Substitutions in an antibody Fv modelled against a Shimia gijangensis DUF6455 protein

The target is a DUF6455 domain-containing protein from Shimia gijangensis, and the sequence used may represent just one domain of it. The site is mostly helical surface with adjoining loops, and it mixes charged and hydrophobic side chains. All structures and binding outcomes here are computed, and none has been tested by experiment.

Target sequence: MKDVKKPKGYIGLMERMAEHMGIDLTQCQDELGISPFTIERMMEKCSACGESADCVSILSQPQTADSEQPPSYCCNRKVLMHLARSTAKSD

Starting Fv: VH: EVQLVESGAEVKKPGASVKVSCKASGYTFIGYFIHWVRQAPGQRLEWMGWINPYSGRTKYSQKFQDRVTITRDTSASTAYMELSSLRSEDTAIYYCARLNSYLDFETARIIALTFDYWGQGTLVTVSS VL: QSALTQPASVSGSPGQSITISCTGTSSEIGDHDYVSWFQQHPGKAPKLMLYDVSKRASGVSSRFSGSKSGNTASLTISGLQAEDEADYYCSSLAKKGRWVFGGGTKLTVL

Backbone model:
């Protein structure tokens, strides 16, 4: 997301995970009125995650049917899964 | 403490343009979408569009998309709505409103997605 | 025309209850809960009364309640008072990030 302030040390893993899951975060933000502060909070949760090495490893693999599920430790798991379902049904 | 203060009334001739300002205070301006809604005398509220003040991205009503431009100045905490090619039927009160949005991370639900604060309204009169 | 459908007017006597309906499509009303109600007195900006179908905004009397069934949302005002005389609008999130208001309802007390 280019429309929010990024936390110090944030390396973009939340955005990469969303892309890996097939989510267009900008479209979701526009269509649901998601506040830039909510996106900032998602990034803050991600930047505080202790599992970045495992997350990077997952993101280096090809997309599969399981790509719609973030790892169980992901602080944004429930939100990302909800957005993935909403994006898939947006017709 | 949250306030949206709009610019003063305008009188315009057909074919002109008008630009209404909406100055925000009491909160962090770039954190909330600003919407514009108009109301002709005795008529309903009519949604015109929104701006994400952080990015500058906009969405417009299909009715107004050819004539409306919504902008902002983040250093002044101010949103603007410009309507061009004015006609007499554009005579209306123009409101800005803040869109609230709270995401509950436990349920993944967006809560209180609504217009919680409104400007006082700006009367624009279009007469020949 | 894409406005949500409301009755043009409703009336009631002090102390009575009234209900104002707001009908749209499934994508506007039925499939989500982002429905709000606004009160507007003459010459004033709209004031948020209810959000998320049934949640009262801060400071709003418990006489105001909301519900939804299918594609119709409802605002109910119990114990009508003279100050409730106003115009009432519903709003909702529409497709592709657009928003819609209802046509408005004039409430007359007495």
């Amino acid at each position: 997301m280019k429309d929010v302030k990024k936390p110090k040390g944030y390396i973009g893993l939340m955005e990469r995970m969303a892309e890996h899951m097939g989510i267009d975060l900008t479209q979701c933000q526009d269509e649901l009125g998601i506040s830039p502060f909510t996106i900032e909070r998602m990034m803050e949760k991600c930047s505080a995650c202790g599992e970045s090495a495992d997350c990077v490893s997952i993101l280096s693999q090809p997309q599969t049917a399981d790509s719609e599920q973030p790892p169980s430790y992901c602080c944004n798991r429930k939100v990302l899964m909800h957005l993935a379902r909403s994006t898939a049904k947006s017709d | 403490e949250v306030q949206l203060v709009e610019s003063g009334a305008e009188v315009k001739k057909p074919g002109a343009s008008v630009k209404v300002s909406c100055k925000a205070s009491g909160y962090t301006f770039i954190g909330y979408f600003i919407h514009w809604v108009r109301q002709a005398p005795g008529q309903r509220l009519e949604w015109m569009g929104w701006i994400n003040p952080y990015s500058g991205r906009t969405k417009y009503s299909q009715k107004f998309q050819d004539r409306v431009t919504i902008t902002r100045d983040t250093s002044a905490s101010t949103a603007y709505m410009e309507l061009s090619s004015l006609r007499s039927e554009d005579t209306a009160i123009y409101y800005c409103a803040r869109l609230n949005s709270y995401l509950d991370f436990e349920t993944a639900r967006i809560i209180a997605l609504t217009f919680d604060y409104w400007g006082q309204g700006t009367l624009v009169t279009v007469s020949s | 025309q894409s406005a949500l459908t409301q009755p043009a007017s409703v009336s009631g006597s002090p102390g009575q209850s009234i209900t104002i309906s707001c009908t749209g499509t499934s994508s506007e009303i039925g499939d989500h809960d982002y429905v709000s109600w606004f009160q507007q007195h003459p010459g004033k900006a709209p004031k948020l009364m209810l959000y998320d179908v049934s949640k009262r905004a801060s400071g709003v009397s418990s006489r105001f309640s909301g519900s939804k069934s299918g594609n119709t949302a409802s605002l109910t005002i119990s114990g009508l008072q003279a100050e409730d005389e106003a115009d009432y609008y519903c709003s909702s999130l529409a497709k592709k990030g657009r928003w819609v208001f209802g046509g408005g309802t004039k409430l007359t007390v007495l």

Binder residues are marked HC (heavy chain) or LC (light chain) and numbered sequentially along each chain. At the start, HC CDR1 and CDR2 face target Asp3 to Lys5 and the stretch from Thr26 to Phe37. HC CDR3 reaches from target Leu32 across to Met42, Lys45, Lys78 and Val79. Each candidate is built on the best design so far, called the baseline, and compared with it.

1. With HC p.Asn52Asp, predicted binding is reduced. The CDR2 asparagine only grazes target Gln29 and Pro36, and the aspartate makes no stable contact. Nearby, HC Gly31 loses its hydrogen bond to target Ser35, and HC Tyr54 loses its bond to the target Lys5 backbone. An added negative charge may be unwelcome in a loop facing target Asp3 and Asp30. The baseline stays.

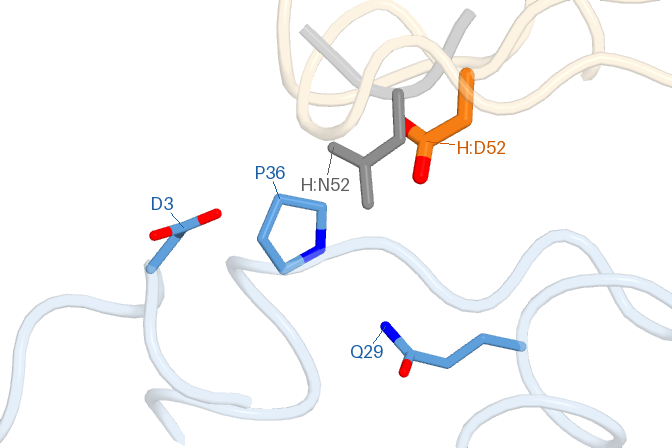
HC p.Asn52Asp, with the old side chain in gray, the new one in orange and target Asp3, Gln29 and Pro36 in blue. These views use one predicted model apiece and draw its polar contacts as dashes; the discussion ignores those that don't recur across predictions.

2. HC p.Glu106Asp/p.Asp116Glu leaves predicted binding essentially unchanged. Both CDR3 substitutions preserve charge. HC residue 106 hydrogen-bonds to target Lys78 through its own backbone, so a shorter side chain can keep the bond. HC residue 116 has no lasting target contact in either form. Neither substitution is kept.

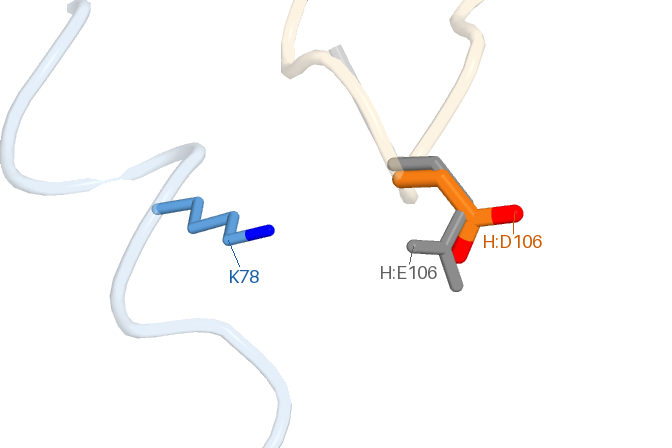
HC p.Glu106Asp beside target Lys78.

3. HC p.Tyr54Leu/p.Leu103Val is predicted to improve binding. In CDR2, leucine retains the tyrosine's contacts with target Asp3, Val4 and Pro36 but gives up the hydrogen bond to the target Lys5 backbone. In CDR3, valine rests against target Thr38 and Val79, as leucine did. The bond from HC Glu106 to target Lys78 also drops out. Smaller hydrophobic side chains may fit these surfaces more easily, though the contacts do not explain the gain or assign it to either substitution. Both enter the baseline.

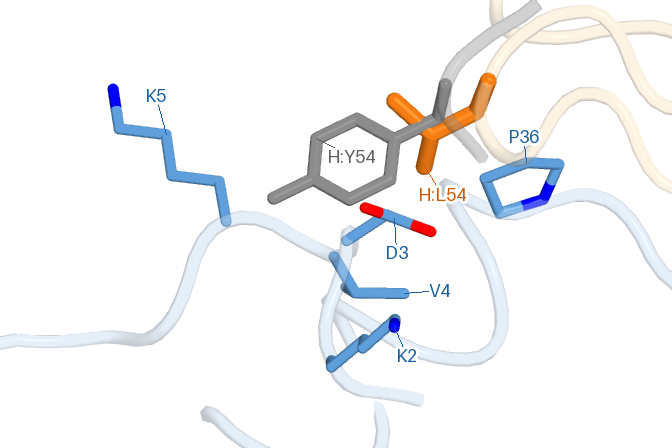
HC p.Tyr54Leu with target Lys2, Asp3, Val4, Lys5 and Pro36.

4. The modelled interface deteriorates with HC p.Gly31Ser. The CDR1 glycine bonds through its backbone to target Ser35, whereas serine lies against target Phe37 and forms a backbone-to-backbone bond there. HC Phe33 trades its contacts with target Asp30 and Gly33 for one with Pro36. Even a small side chain seems to shift how this loop sits, and the new contacts evidently do not compensate. Glycine stays.

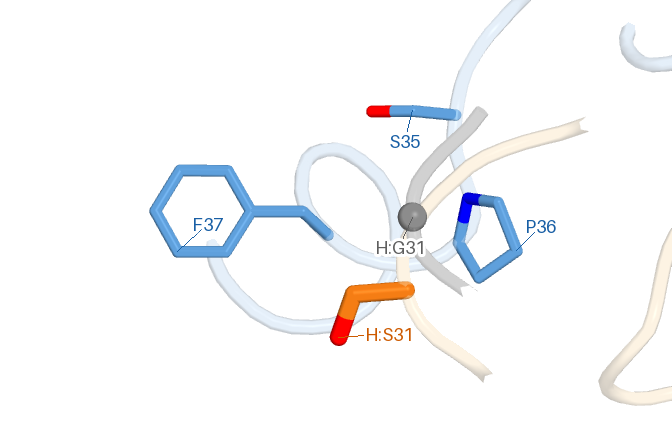
HC p.Gly31Ser next to target Ser35, Pro36 and Phe37.

5. HC p.Ser55Lys makes predicted binding much weaker. The CDR2 serine brushes target Asp3, but lysine forms no salt bridge or other stable contact with the target. Losing such a marginal contact does not account for so large a penalty. A nearby acid is clearly no guarantee that an added positive charge will pair with it. The substitution is dropped.

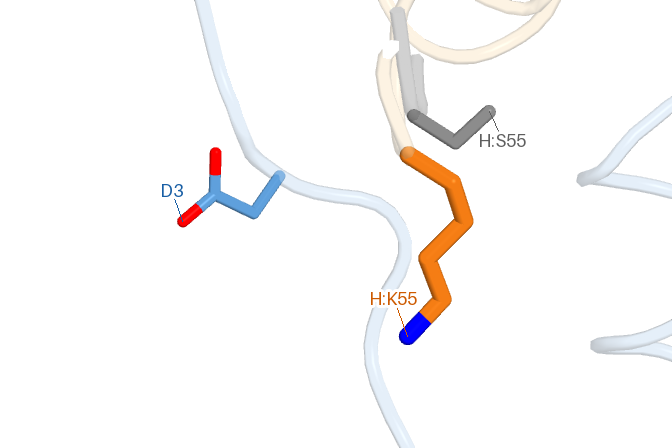
HC p.Ser55Lys and target Asp3.

6. HC p.Ile30Val has no appreciable effect on predicted binding. Both branched side chains sit in CDR1 at the fringe of target Pro36, so removing a carbon probably sacrifices little buried surface. A hydrogen bond appears between HC Arg57 and target Gln29 without altering the outcome. The baseline keeps isoleucine.

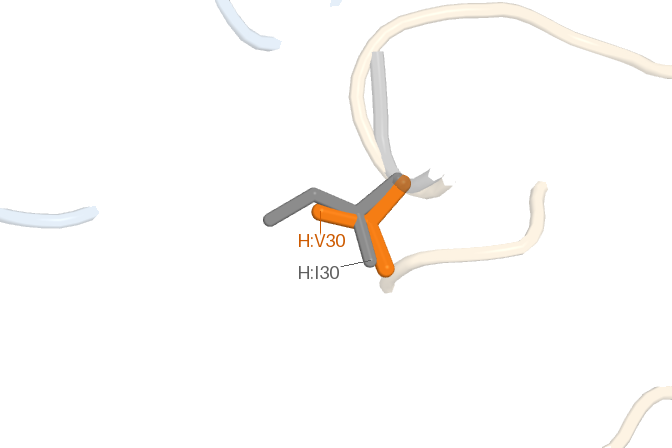
HC p.Ile30Val, with no target residue near enough to be drawn.

7. HC p.Leu54Phe/p.Arg57Ile is predicted to bind far worse. Phenylalanine covers the same target residues as leucine: Asp3, Val4 and Pro36. Further along CDR2, arginine lies against target Thr26 and forms a salt bridge with Asp30, while isoleucine merely sets a nonpolar group against that acid. The lost charge pairing is the likelier cause, although the two substitutions are not tested apart. Both are discarded.

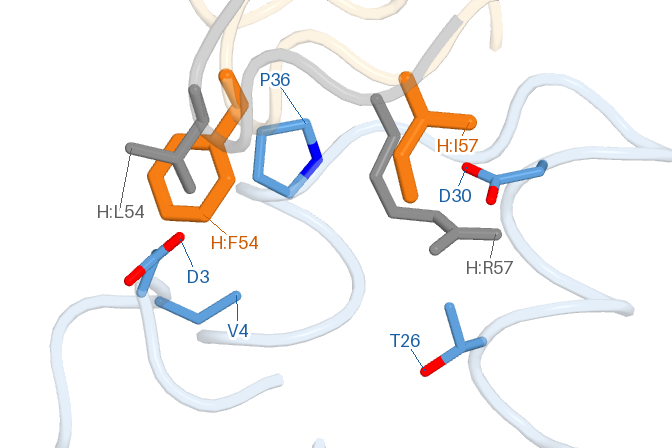
HC p.Leu54Phe/p.Arg57Ile with target Asp3, Val4, Thr26, Asp30 and Pro36.

8. Predicted binding is stronger with HC p.Ala108Gly. The CDR3 alanine presses against target Lys78 and Val79, whereas glycine only skims them and His82. HC Glu106 regains its backbone bond to target Lys78 and HC Leu113 meets target Gly33, though HC Gly31 loses its bond to target Ser35. Removing the methyl group may give the loop room or flexibility to settle better, despite less direct contact at this position. Glycine is carried forward.

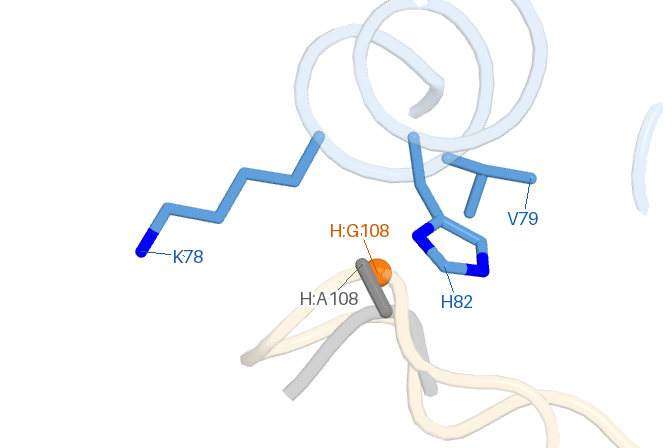
HC p.Ala108Gly near target Lys78, Val79 and His82.

9. For HC p.Thr28Val/p.Ile30Val, the modelled interface is about as good as the baseline's. Valine resembles threonine in shape and lies against target Phe37 in the same way, suggesting that the hydroxyl matters little here. HC residue 30 remains peripheral to target Pro36. Neither CDR1 substitution is adopted.

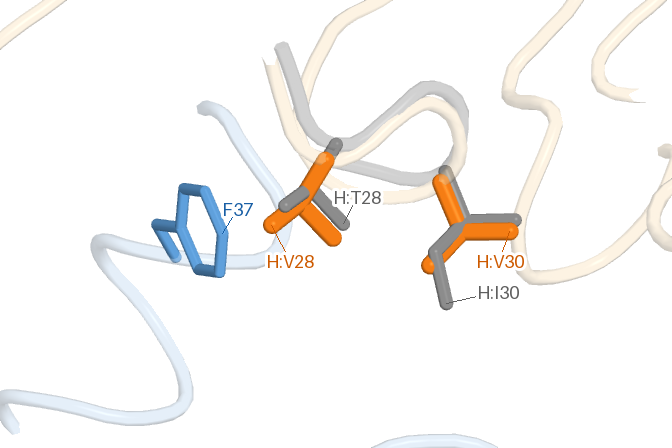
HC p.Thr28Val/p.Ile30Val with target Phe37.

10. LC p.Lys96Val leaves predicted binding about level. Lysine and valine alike make only glancing contact with target Glu31 from LC CDR3, so there is no established salt bridge to lose. The bond from HC Gly31 to target Ser35 returns with no evident benefit. Lysine remains.

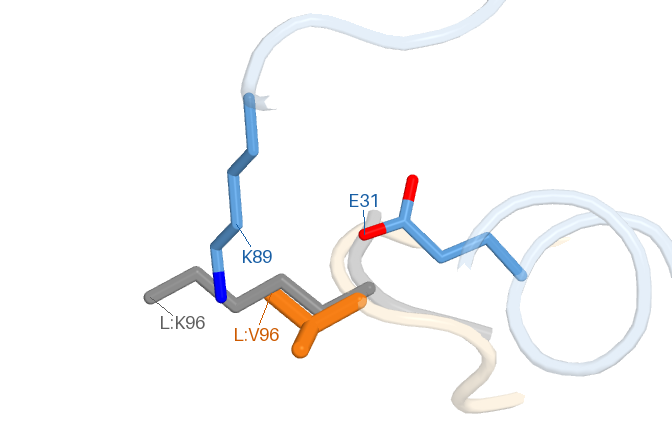
LC p.Lys96Val with target Glu31 and Lys89.

11. HC p.Ser101Ala / LC p.Gly97His is predicted to impair binding. The HC CDR3 serine hydrogen-bonds to the backbone of target Ser35, and alanine, lacking a hydroxyl, bonds there through its own backbone. In LC CDR3, histidine leans on target Glu31, which glycine scarcely reaches. HC Phe33, Arg57 and Leu113 lose contact with target Pro36, Thr26 and Gly33, respectively. The missing hydroxyl or the added bulk could be responsible, and neither substitution is kept.

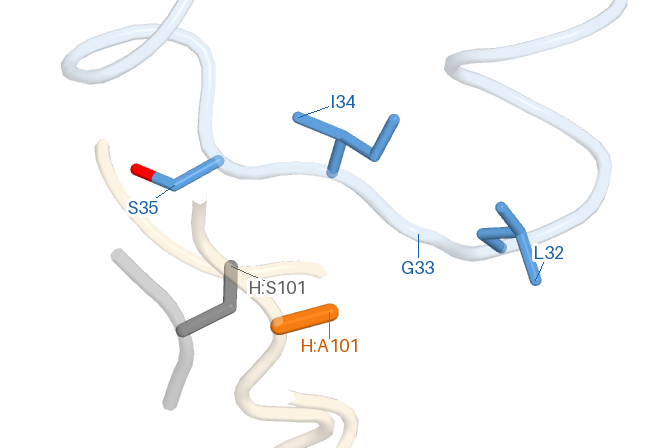
HC p.Ser101Ala alongside target Leu32, Gly33, Ile34 and Ser35.

12. With HC p.Ser101Gly/p.Phe105Val, predicted binding is weaker. Glycine, like alanine, holds target Ser35 by a backbone-to-backbone bond. The CDR3 phenylalanine spans target Met42, Lys45 and Val79, but valine no longer reaches Met42. Reduced hydrophobic coverage is a plausible cost, though it cannot be separated from the loss of the serine hydroxyl. The baseline stands.

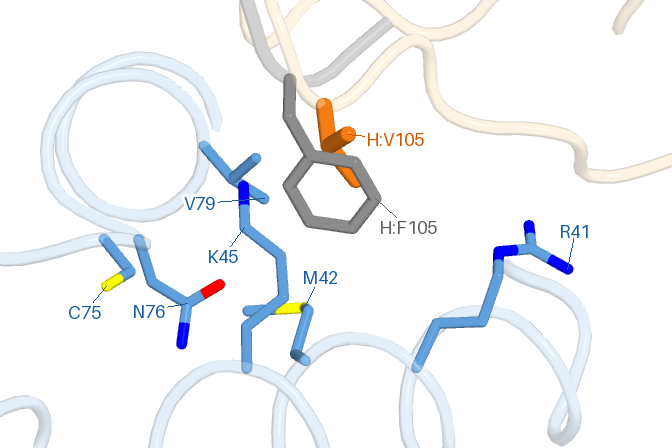
HC p.Phe105Val facing target Arg41, Met42, Lys45 and Val79.

13. The modelled interface improves with HC p.Phe33Tyr. The CDR1 phenylalanine contacts target Gln29, Gly33 and Pro36. Tyrosine lies against target Asp30 and Gly33 and adds hydrogen bonds to Asp30 and the Gln29 backbone. Its hydroxyl appears to satisfy polar groups that a bare ring cannot. Elsewhere, HC Arg57 gains packing against target Asp30, while LC Leu93 loses target Leu32 and HC Ser101 loses its bond to target Ser35. Tyrosine joins the baseline.

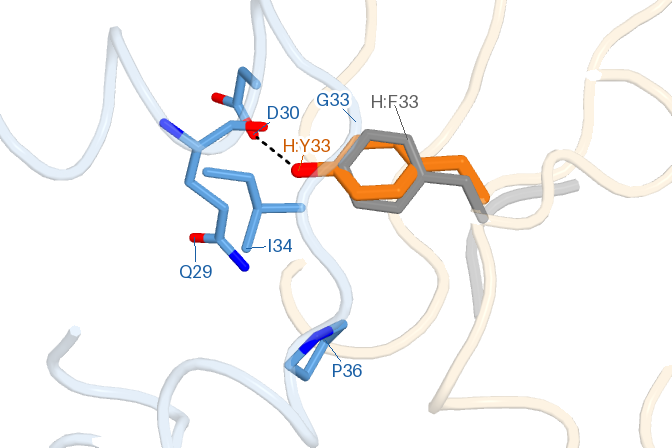
HC p.Phe33Tyr among target Gln29, Asp30, Gly33, Ile34 and Pro36.

14. HC p.Phe105Gln is predicted to bind worse. In this baseline the ring covers target Arg41, Met42, Lys45 and Val79. Glutamine replaces that packing with a hydrogen bond to target Lys45, and nearby HC Val103 loses target Thr38. Arginine and lysine have long aliphatic stems, so this patch probably suits a broad nonpolar partner better than its charges suggest. Phenylalanine is retained.

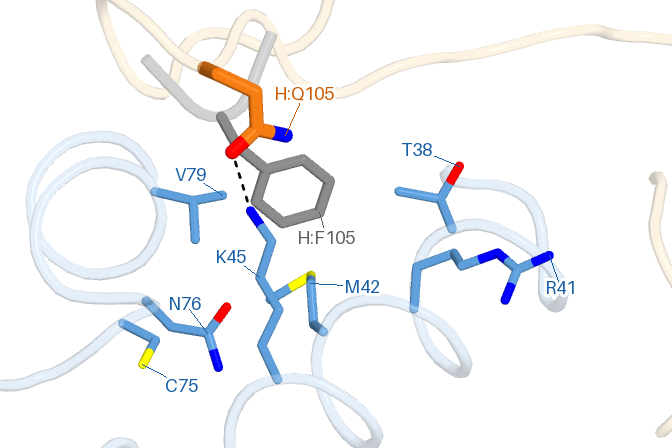
HC p.Phe105Gln with target Thr38, Arg41, Met42, Lys45 and Val79.

15. With LC p.Tyr34Phe, predicted binding is effectively unchanged. The LC CDR1 tyrosine hydrogen-bonds to target His82, while phenylalanine gives up that bond and rests against target Leu32. The hydrophobic contact may offset the lost polar one, or the bond may contribute little. The baseline keeps tyrosine.

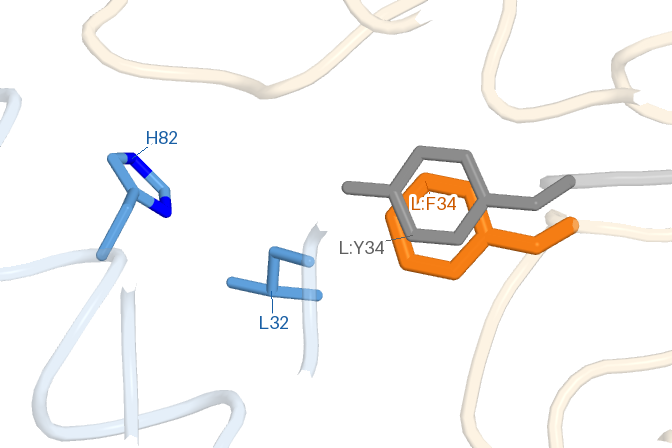
LC p.Tyr34Phe with target Leu32 and His82.

16. HC p.Thr107Ile neither improves nor impairs predicted binding to any clear degree. Both side chains make only slight contact with target Lys78, so the extra hydrophobic bulk in CDR3 probably finds little to bury against. The substitution is not carried forward.

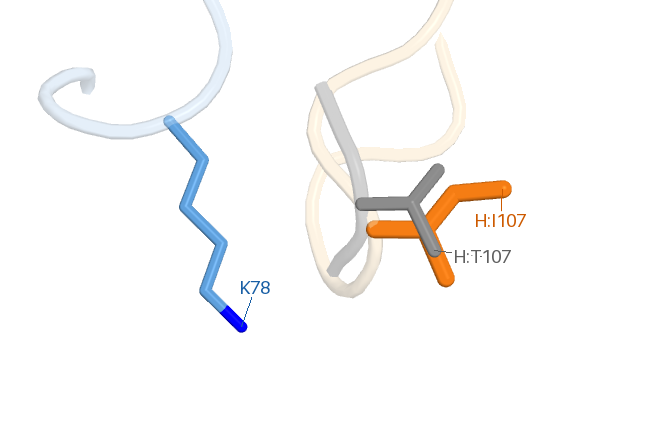
HC p.Thr107Ile near target Lys78.

17. Predicted binding holds roughly steady with HC p.Leu54His. Histidine keeps the contacts with target Asp3, Val4 and Pro36 and adds a hydrogen bond to the Asp3 backbone. HC Arg57 gains a salt bridge to that same target residue, while HC Gly31 loses its bond to target Ser35. The position evidently tolerates a polar ring, but the added bonds bring no net gain. Leucine stays.

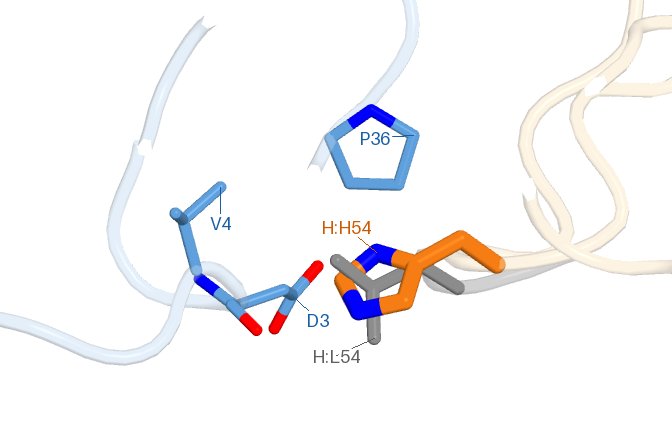
HC p.Leu54His with target Asp3, Val4 and Pro36.

18. The modelled interface deteriorates sharply with HC p.Tyr33Asn/p.Gly108Ala. Asparagine bonds to the backbone of target Asp30 but lacks the tyrosine's packing against Asp30 and Gly33 and its bond to Gln29. HC Leu54 and Arg57 also lose their links to target Val4 and Gln29, respectively. Alanine restores contact with target Lys78 and Val79, yet reverses the favorable substitution of candidate 8. Both substitutions probably contribute, in unknown shares, and neither is kept.

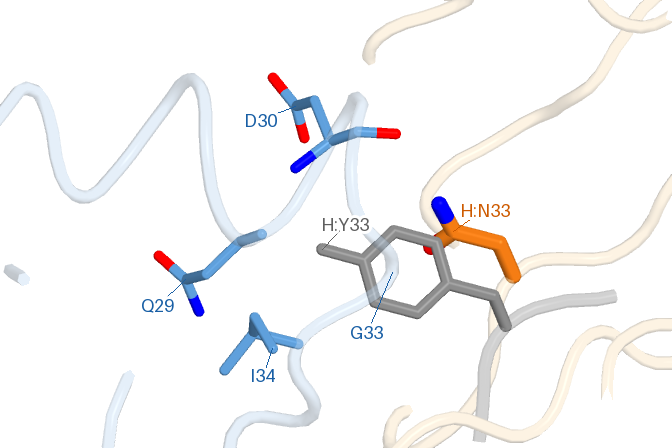
HC p.Tyr33Asn with target Gln29, Asp30, Gly33 and Ile34.

The best design overall is candidate 13, which carries HC p.Phe33Tyr/p.Tyr54Leu/p.Leu103Val/p.Ala108Gly and the original LC. It is predicted to bind far better than the starting Fv, and its interface is modelled with confidence.

Final Fv: VH: EVQLVESGAEVKKPGASVKVSCKASGYTFIGYYIHWVRQAPGQRLEWMGWINPLSGRTKYSQKFQDRVTITRDTSASTAYMELSSLRSEDTAIYYCARLNSYVDFETGRIIALTFDYWGQGTLVTVSS VL: QSALTQPASVSGSPGQSITISCTGTSSEIGDHDYVSWFQQHPGKAPKLMLYDVSKRASGVSSRFSGSKSGNTASLTISGLQAEDEADYYCSSLAKKGRWVFGGGTKLTVL

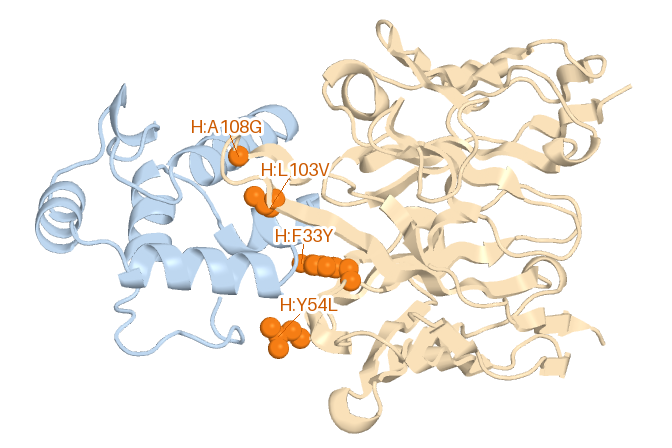
The whole final complex, with the target in pale blue, the binder in pale orange and side chains that differ from the start as orange spheres.

For this target, the predictions favor an interface carried mainly by the heavy chain. Around target Gln29 and Asp30, they favor side chains that both pack and bond: the ring and hydroxyl of HC Tyr33 and, on less direct evidence, the positive charge of HC Arg57. Across target Arg41, Met42, Lys45 and Val79, they favor a broad hydrophobic side chain such as HC Phe105.

HC Leu54 and Val103, favored as a pair, suit the surfaces at target Val4 and Pro36 and at Thr38 and Val79, with histidine an equivalent choice at HC 54. Glycine is preferred at HC 31 and 108, where the loops approach the target closely. HC Ser101 is worth keeping, although its replacements are tested only in combination. HC Trp50 against target Asp30, and HC Ile110 and Leu113 against target Leu32, also support the modelled interface but are never varied.

The predictions argue against aspartate at HC 52, lysine at HC 55, and trading the rings at HC 33 or 105 for smaller polar groups. The substitutions tried at HC 28, 30, 106, 107 and 116 and at LC 34 and 96 make little difference. An extra hydrogen bond alone is a poor guide here, and it is most promising when the surrounding packing survives.